The target is the Na+-translocating membrane potential-generating system MpsC domain-containing protein from the Terrabacteria group.

Target sequence: MGDSKRGRELQFANLVRSYRKNHIGKGPEKIKITFSGNWAIAHMSGNLSPVERFIASSEQGRMMIWQARTHMIKELYSQTRPKEMEELVGAKFVQLFTDINVEKDETVSVFVFDRPIDGSDTMHTI

Starting nanobody, numbered sequentially along the chain: EVQLVESGGGLVQPGGSLRLSCAASGFSESDIGTGWFRQAPGQEREFVAAILRYTGFTDYSDSAEGRFTISRDNAKNTVYLQMNSLKPEDTGVYFCARRFLPDSYDRYSVWGQGTQVTVSS

Modelled complex:
Amino acid sequence: MGDSKRGRELQFANLVRSYRKNHIGKGPEKIKITFSGNWAIAHMSGNLSPVERFIASSEQGRMMIWQARTHMIKELYSQTRPKEMEELVGAKFVQLFTDINVEKDETVSVFVFDRPIDGSDTMHTI
Amino acid sequence: EVQLVESGGGLVQPGGSLRLSCAASGFSESDIGTGWFRQAPGQEREFVAAILRYTGFTDYSDSAEGRFTISRDNAKNTVYLQMNSLKPEDTGVYFCARRFLPDSYDRYSVWGQGTQVTVSS
């Protein structure tokens, strides 16, 4: 069964994929989640859809993608609390930090929670 | 306020089955799941199984894995524990508990009264 922290990180990655697919139409091709203190740190690549790759051929298009993948994503999470992620880690979501390198198609996001999430399996904890 | 009532306990022979129910009254937005725990006389409560409210993710203790199945009916606000292939060492009082996202560190803060399960050879 492996480390319960690693198991929760893998499950968190699946939630991020589902969220991105549901709201943007495509999840990342690669994602790695690391829990550290109150943070869930996501490193993602292969994020852009075919339409986004077409749009990214221009400077104006790259700026639109950057805004969508940063400001608009942050705003979406602030409006719709990610209950599935909260229940998985046993903590309330506080805010999202996120940025994308559009040219390299790499995203780093930090999901900030209100208490540490990198400890023991919380489903067993009384 | 959430209150929990367990049912379905009883006396059963080894190899038998029981289905426990945990019916909840009330609702809280911070409610994120339900766990089953058991306690034999002179022992501490031990984890048996849990199910998360929104994702439906489950986890089981080593002793429960493969024999017990936790499930939920959100419309009835009820969580079930199907226990198959029961053994004498499964004897104890089974408690359900509701898990919340509190401002404190308490994870399971609402508990039922318990239902007795006795597996007798």

All structures and binding outcomes here are predicted from models of the complex, not measured.

## Variant 1

In the starting nanobody, the first template, Leu52 rests against target Glu87 and Met123, Thr55 hydrogen-bonds to Glu87, and Ser104 makes a backbone hydrogen bond to target Arg115. What does Leu52→Arg + Thr55→Tyr + Ser104→Gln do?

Prediction: Predicted affinity falls sharply, and no reliable binding pose emerges. Larger side chains may crowd the binder's CDR2 loop, but the swaps cannot be judged separately.

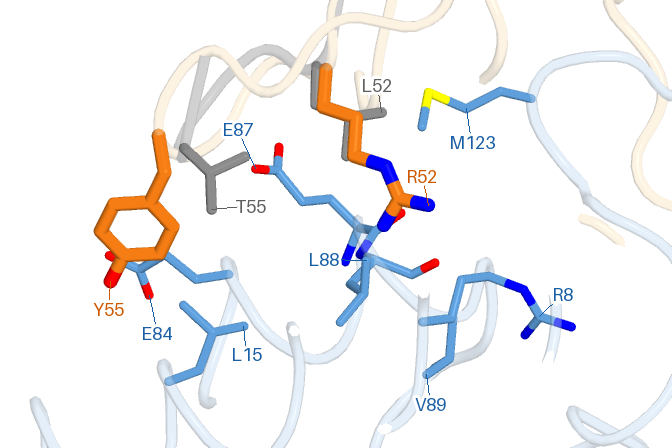
Thr55→Tyr and Leu52→Arg on the template's pose near target Glu87 and Met123, with old side chains gray, new ones orange and target residues blue. The close-ups each come from a single predicted structure, whose polar contacts are dashed; the text counts only contacts that most of the models share.

## Variant 2

Binder Asp59 touches target Met123 and hydrogen-bonds to target His124, while sitting near the target's like-charged Asp121. How does Asp59→Tyr fare?

Prediction: It is expected to be a far weaker binder, with no dependable pose. The hydrogen bond or compact size probably matters more than relieving repulsion.

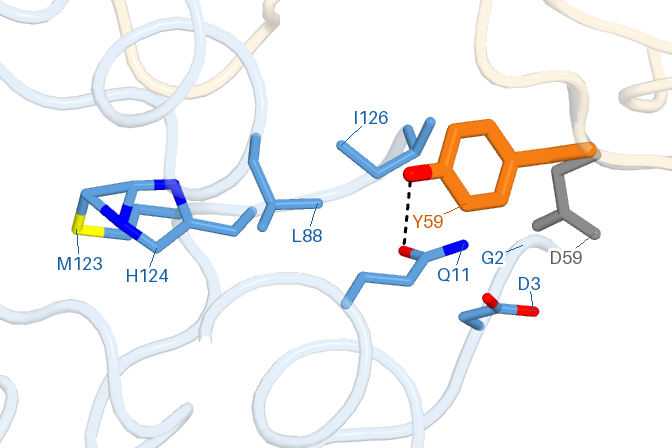
Asp59→Tyr beside target Met123 and His124.

## Variant 3

Binder Thr55 contacts target Glu84 and bonds to target Glu87 through both backbone and side chain. What about Thr55→Tyr alone?

Prediction: The swap is predicted to destabilize the complex severely, leaving its geometry uncertain. Tyrosine likely cannot place its hydroxyl where short threonine does.

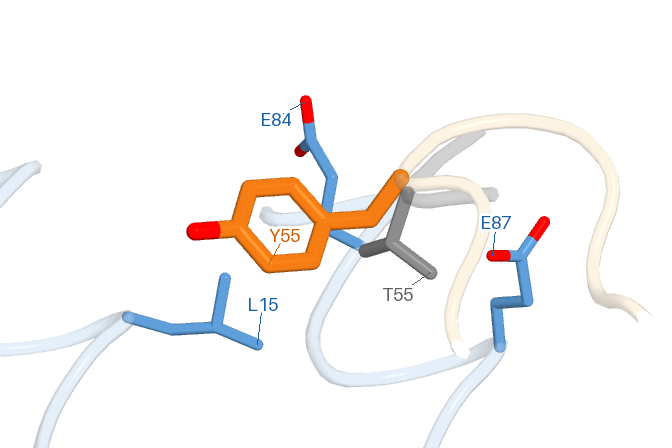
Thr55→Tyr near target Leu15, Glu84 and Glu87.

## Variant 4

Binder Tyr54 lies against target Lys83 and Glu87, binder Phe57 meets target Gln11 and Leu88, and binder Asp106 has no lasting contact. What follows from Tyr54→Leu + Phe57→Tyr + Asp106→Pro?

Prediction: Predicted affinity rises, and this becomes the template. Leu54 keeps the old contacts, Tyr57 adds target Met123 and a hydrogen bond to the backbone of target Gly2, and Pro106 grazes target Ile126. The added hydroxyl or a stiffer CDR3 loop may help, though neither is isolated.

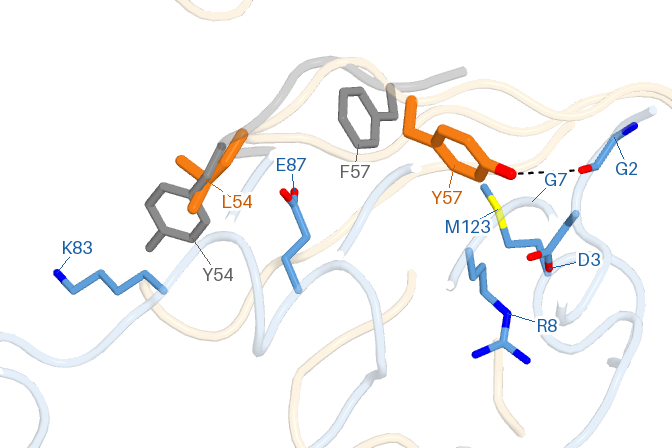
Phe57→Tyr and Tyr54→Leu with target Gly2, Lys83, Glu87 and Met123.

## Variant 5

In CDR3, Pro106 brushes target Ile126, while Arg107 leans on target Thr125 and Ile126. What is the effect of Pro106→Ser + Arg107→His?

Prediction: A much weaker binder is expected, and it cannot be placed reliably. Losing proline's rigidity is one possible cause, but histidine could also contribute.

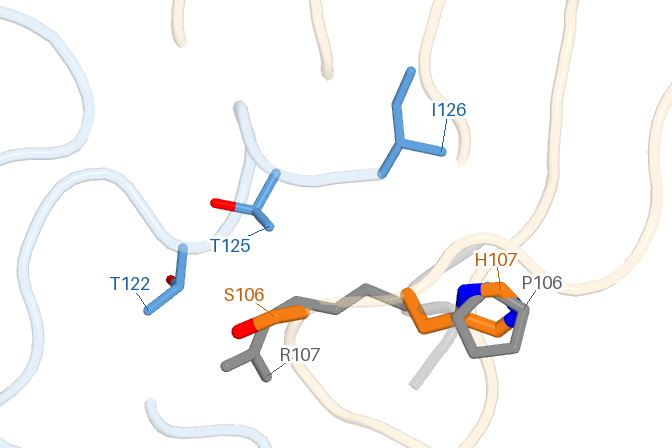
Arg107→His and Pro106→Ser on the template's pose near target Thr125 and Ile126.

## Variant 6

Binder Ile32 and Leu54 both touch target Glu87, and binder Asp103 makes backbone hydrogen bonds to target Gly90 and Arg115. How does Ile32→His + Leu54→His + Asp103→Gln compare?

Prediction: Predicted affinity drops steeply, with no trustworthy pose. Polar rings may fit around Glu87 less well than aliphatic side chains.

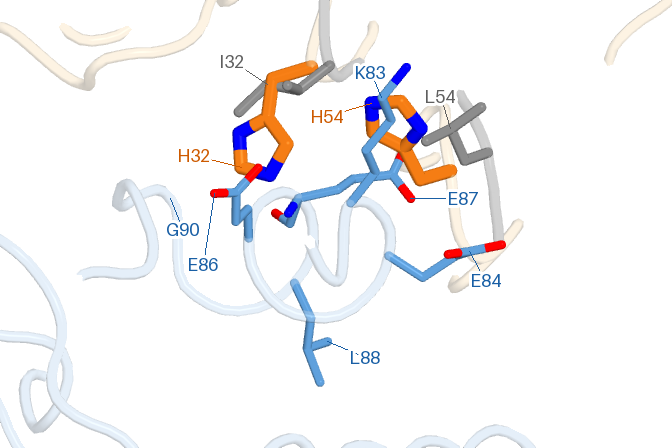
Leu54→His and Ile32→His on the template's pose around target Lys83 and Glu87.

## Variant 7

Binder Tyr105 and Arg107 both contact target Thr125, and the arginine also reaches target Ile126. What happens with Tyr105→Gly + Arg107→Leu?

Prediction: The pair is predicted to stabilize the complex and is carried forward. Gly105 only skims target Arg115 and Leu107 has no steady partner, but binder Asp103 gains a salt bridge to target Lys92. Glycine may let CDR3 settle differently.

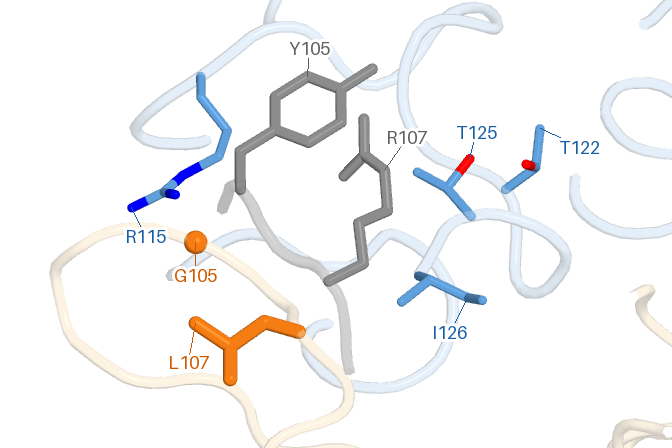
Arg107→Leu and Tyr105→Gly with target Arg115, Thr125 and Ile126.

## Variant 8

Binder Thr55 now meets target Leu15, Glu84 and Glu87, while binder Gly105 skims target Arg115. What does Thr55→Tyr + Gly105→Tyr bring?

Prediction: Predicted affinity falls greatly, and the pose is unresolved. Every variant with Tyr55 has behaved this way, suggesting little room beside the target helix.

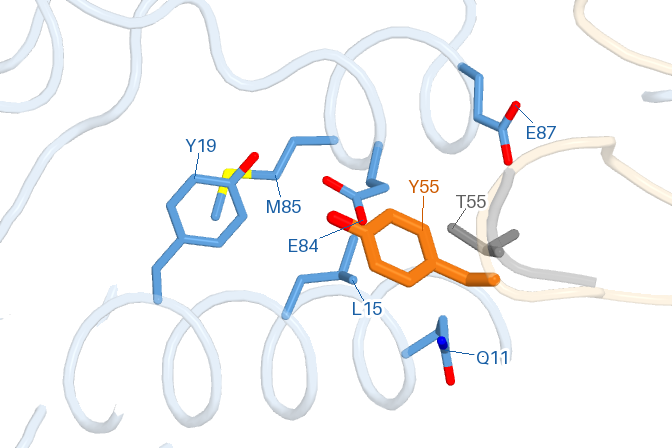
Thr55→Tyr on the template's pose near target Leu15, Glu84 and Glu87.

## Variant 9

Given binder Gly105's faint contact with target Arg115, what does Gly105→Tyr do by itself?

Prediction: A weaker binder is expected. Tyr105 finds no lasting contact, so glycine's advantage probably lies in the loop shapes it permits.

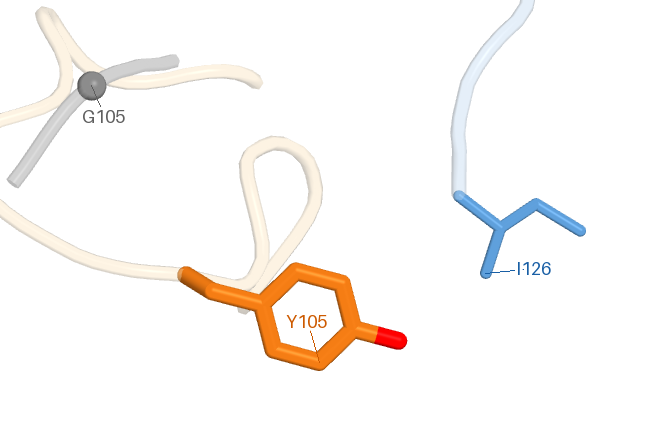
Gly105→Tyr with target Ile126, the template overlaid on the variant's pose.

## Variant 10

Binder Arg53 bonds to target Glu87 through its backbone, and binder Gly105 lies at the edge of target Arg115. How does Arg53→Tyr + Gly105→Ile fare?

Prediction: It is predicted to destabilize the complex strongly. Tyr53 keeps the backbone bond, Ile105 has no steady contact, and binder Tyr108 loses target Thr125. Losing a positive charge near the acidic helix, or glycine's flexibility, could be responsible.

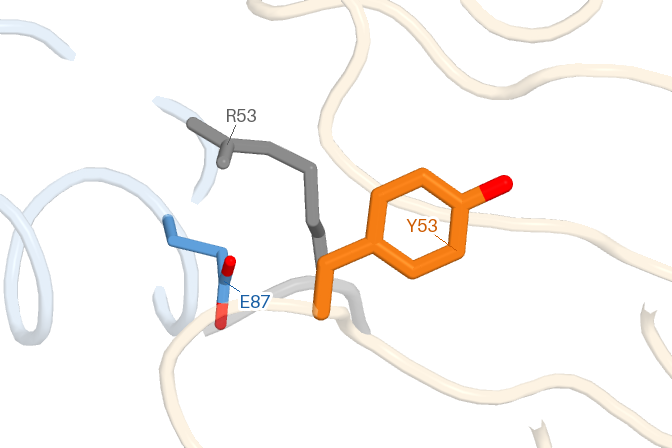
Arg53→Tyr beside target Glu87.

## Variant 11

Binder Tyr57 spans target Arg8, Gln11, Leu88 and Met123. Binder Gly56 grazes target Glu87, and binder Pro102 grazes target Lys92 and Arg115. What about Gly56→Asn + Tyr57→Glu + Pro102→Ile?

Prediction: Predicted affinity falls. Glu57 hydrogen-bonds to Gln11 but loses the ring's other partners, Asn56 makes no steady contact, and Ile102 just reaches Lys92. Lost aromatic packing is a plausible cause.

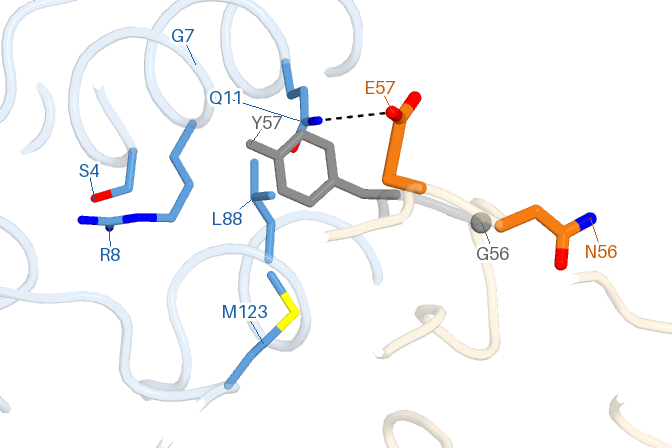
Tyr57→Glu and Gly56→Asn with target Arg8, Gln11, Leu88 and Met123.

## Variant 12

Binder Leu52 nestles among target Glu87, Leu88 and Met123. What does Leu52→Ser do?

Prediction: The variant is expected to bind far more weakly. Ser52 retains only Glu87, and binder Asp59 also loses Met123. Serine seems too small and polar for this hydrophobic patch.

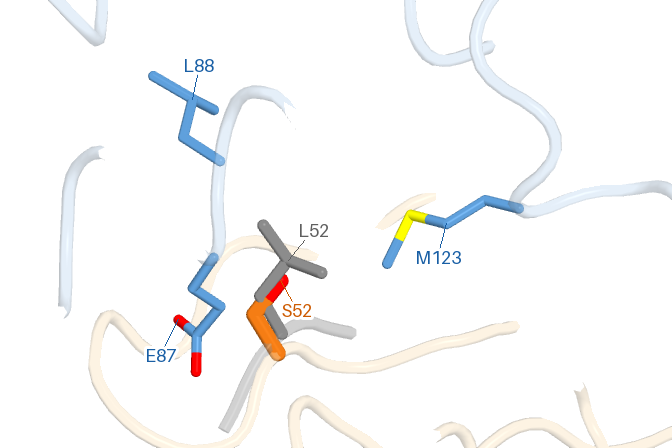
Leu52→Ser among target Glu87, Leu88 and Met123.

## Variant 13

Binder Asp103 forms a salt bridge with target Lys92 and a backbone hydrogen bond with target Arg115. What follows from Asp103→Gly?

Prediction: The swap is predicted to destabilize the complex. Gly103 merely brushes Arg115, and the loss of both polar links likely explains the decline.

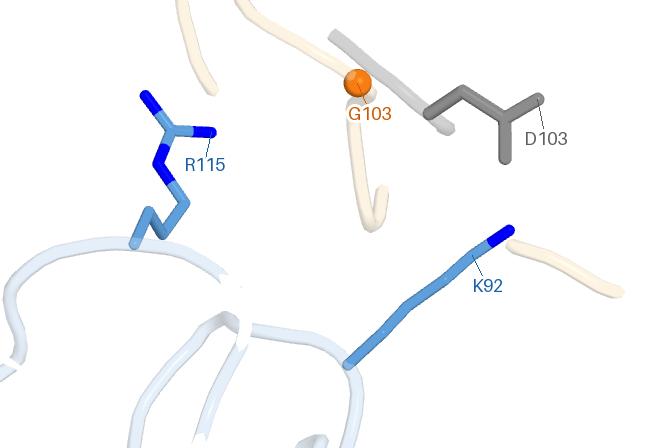
Asp103→Gly beside target Lys92 and Arg115.

## Variant 14

Binder Ile32 touches target Glu87, binder Leu52 also reaches target Leu88 and Met123, and binder Thr58 has no steady partner. How does Ile32→Lys + Leu52→Tyr + Thr58→Leu compare?

Prediction: Predicted affinity plunges, and no convincing pose remains. Tyrosine may overfill leucine's space, although the other swaps could matter too.

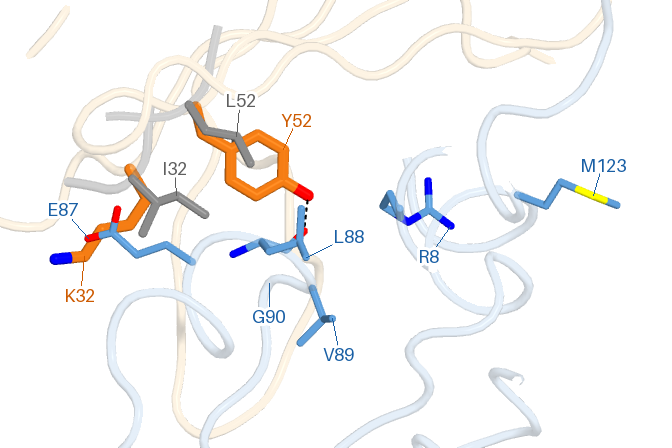
Leu52→Tyr and Ile32→Lys near target Glu87, Leu88 and Met123.

## Variant 15

Binder Pro102 lightly touches target Lys92 and Arg115. What is the effect of Pro102→Asp?

Prediction: A stronger binder is expected, and it becomes the template. Asp102 only grazes Lys92, while binder Arg99 gains a hydrogen bond to the backbone of target Thr122. Negative charge may suit this basic patch, but the direct contacts do not explain the gain.

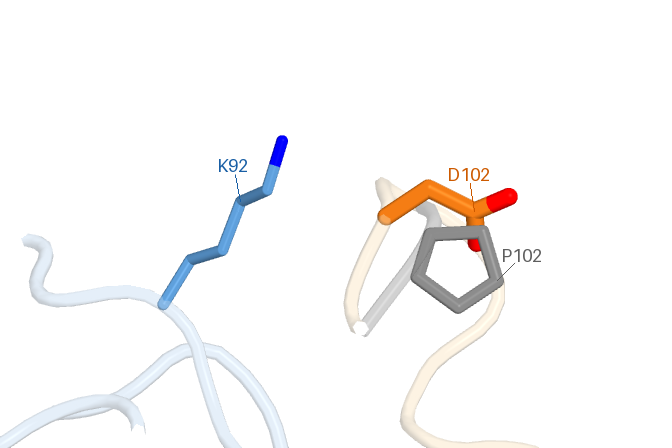
Pro102→Asp beside target Lys92.

## Variant 16

Binder Leu52 and Asp59 share target Met123, Asp59 bonds to target His124, and binder Gly105 skims target Arg115. What happens with Leu52→Phe + Asp59→Leu + Gly105→Asp?

Prediction: Together they are predicted to destabilize the complex greatly, leaving no reliable pose. Crowding at 52, a lost hydrogen bond at 59 and reduced flexibility at 105 are all possible reasons.

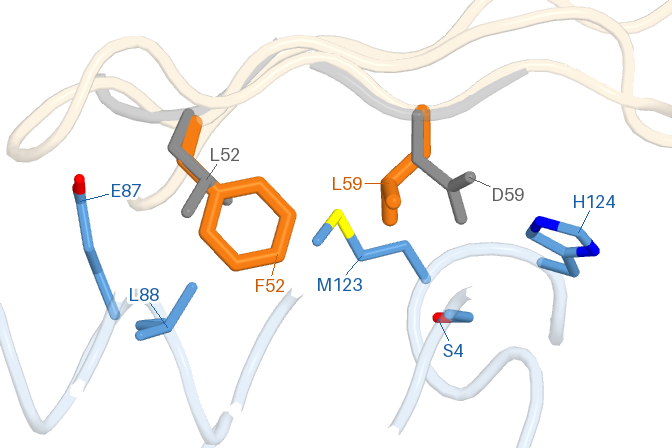
Leu52→Phe and Asp59→Leu on the template's pose near target Leu88, Met123 and His124.

## What the predictions favor

The best design is variant 15, with predicted affinity far above that of the start. It carries Tyr54→Leu + Phe57→Tyr + Pro102→Asp + Tyr105→Gly + Asp106→Pro + Arg107→Leu.

Final sequence: EVQLVESGGGLVQPGGSLRLSCAASGFSESDIGTGWFRQAPGQEREFVAAILRLTGYTDYSDSAEGRFTISRDNAKNTVYLQMNSLKPEDTGVYFCARRFLDDSGPLYSVWGQGTQVTVSS

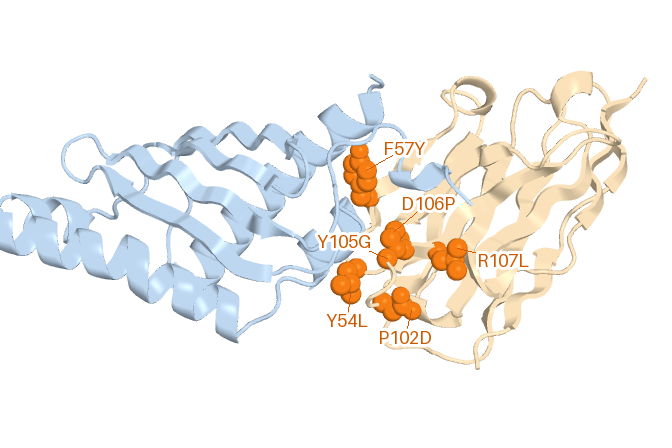
The final complex, with the target pale blue, the binder pale orange and side chains that differ from the start as orange spheres.

The predictions favor a CDR2 that holds target Glu87 through the backbone of residues 53 to 55 and a small hydroxyl side chain at 55. Leucine at 52 and an aromatic ring at 57 cover target Leu88 and Met123, while aspartate at 59 bonds to target His124.

In CDR3, they favor aspartates at 102 and 103 near target Lys92, and glycine at 105. Binder Leu54, Tyr57, Pro106 and Leu107 arrive in combinations, so their separate value is unknown. Binder Arg99, Leu101 and Tyr108, with framework Phe37, Phe47 and Trp111, also line the interface but are never varied.

Single swaps argue against tyrosine at binder positions 55, 59 or 105, serine at 52 and glycine at 103. Larger residues at 52 also accompany steep predicted losses, though only alongside other swaps.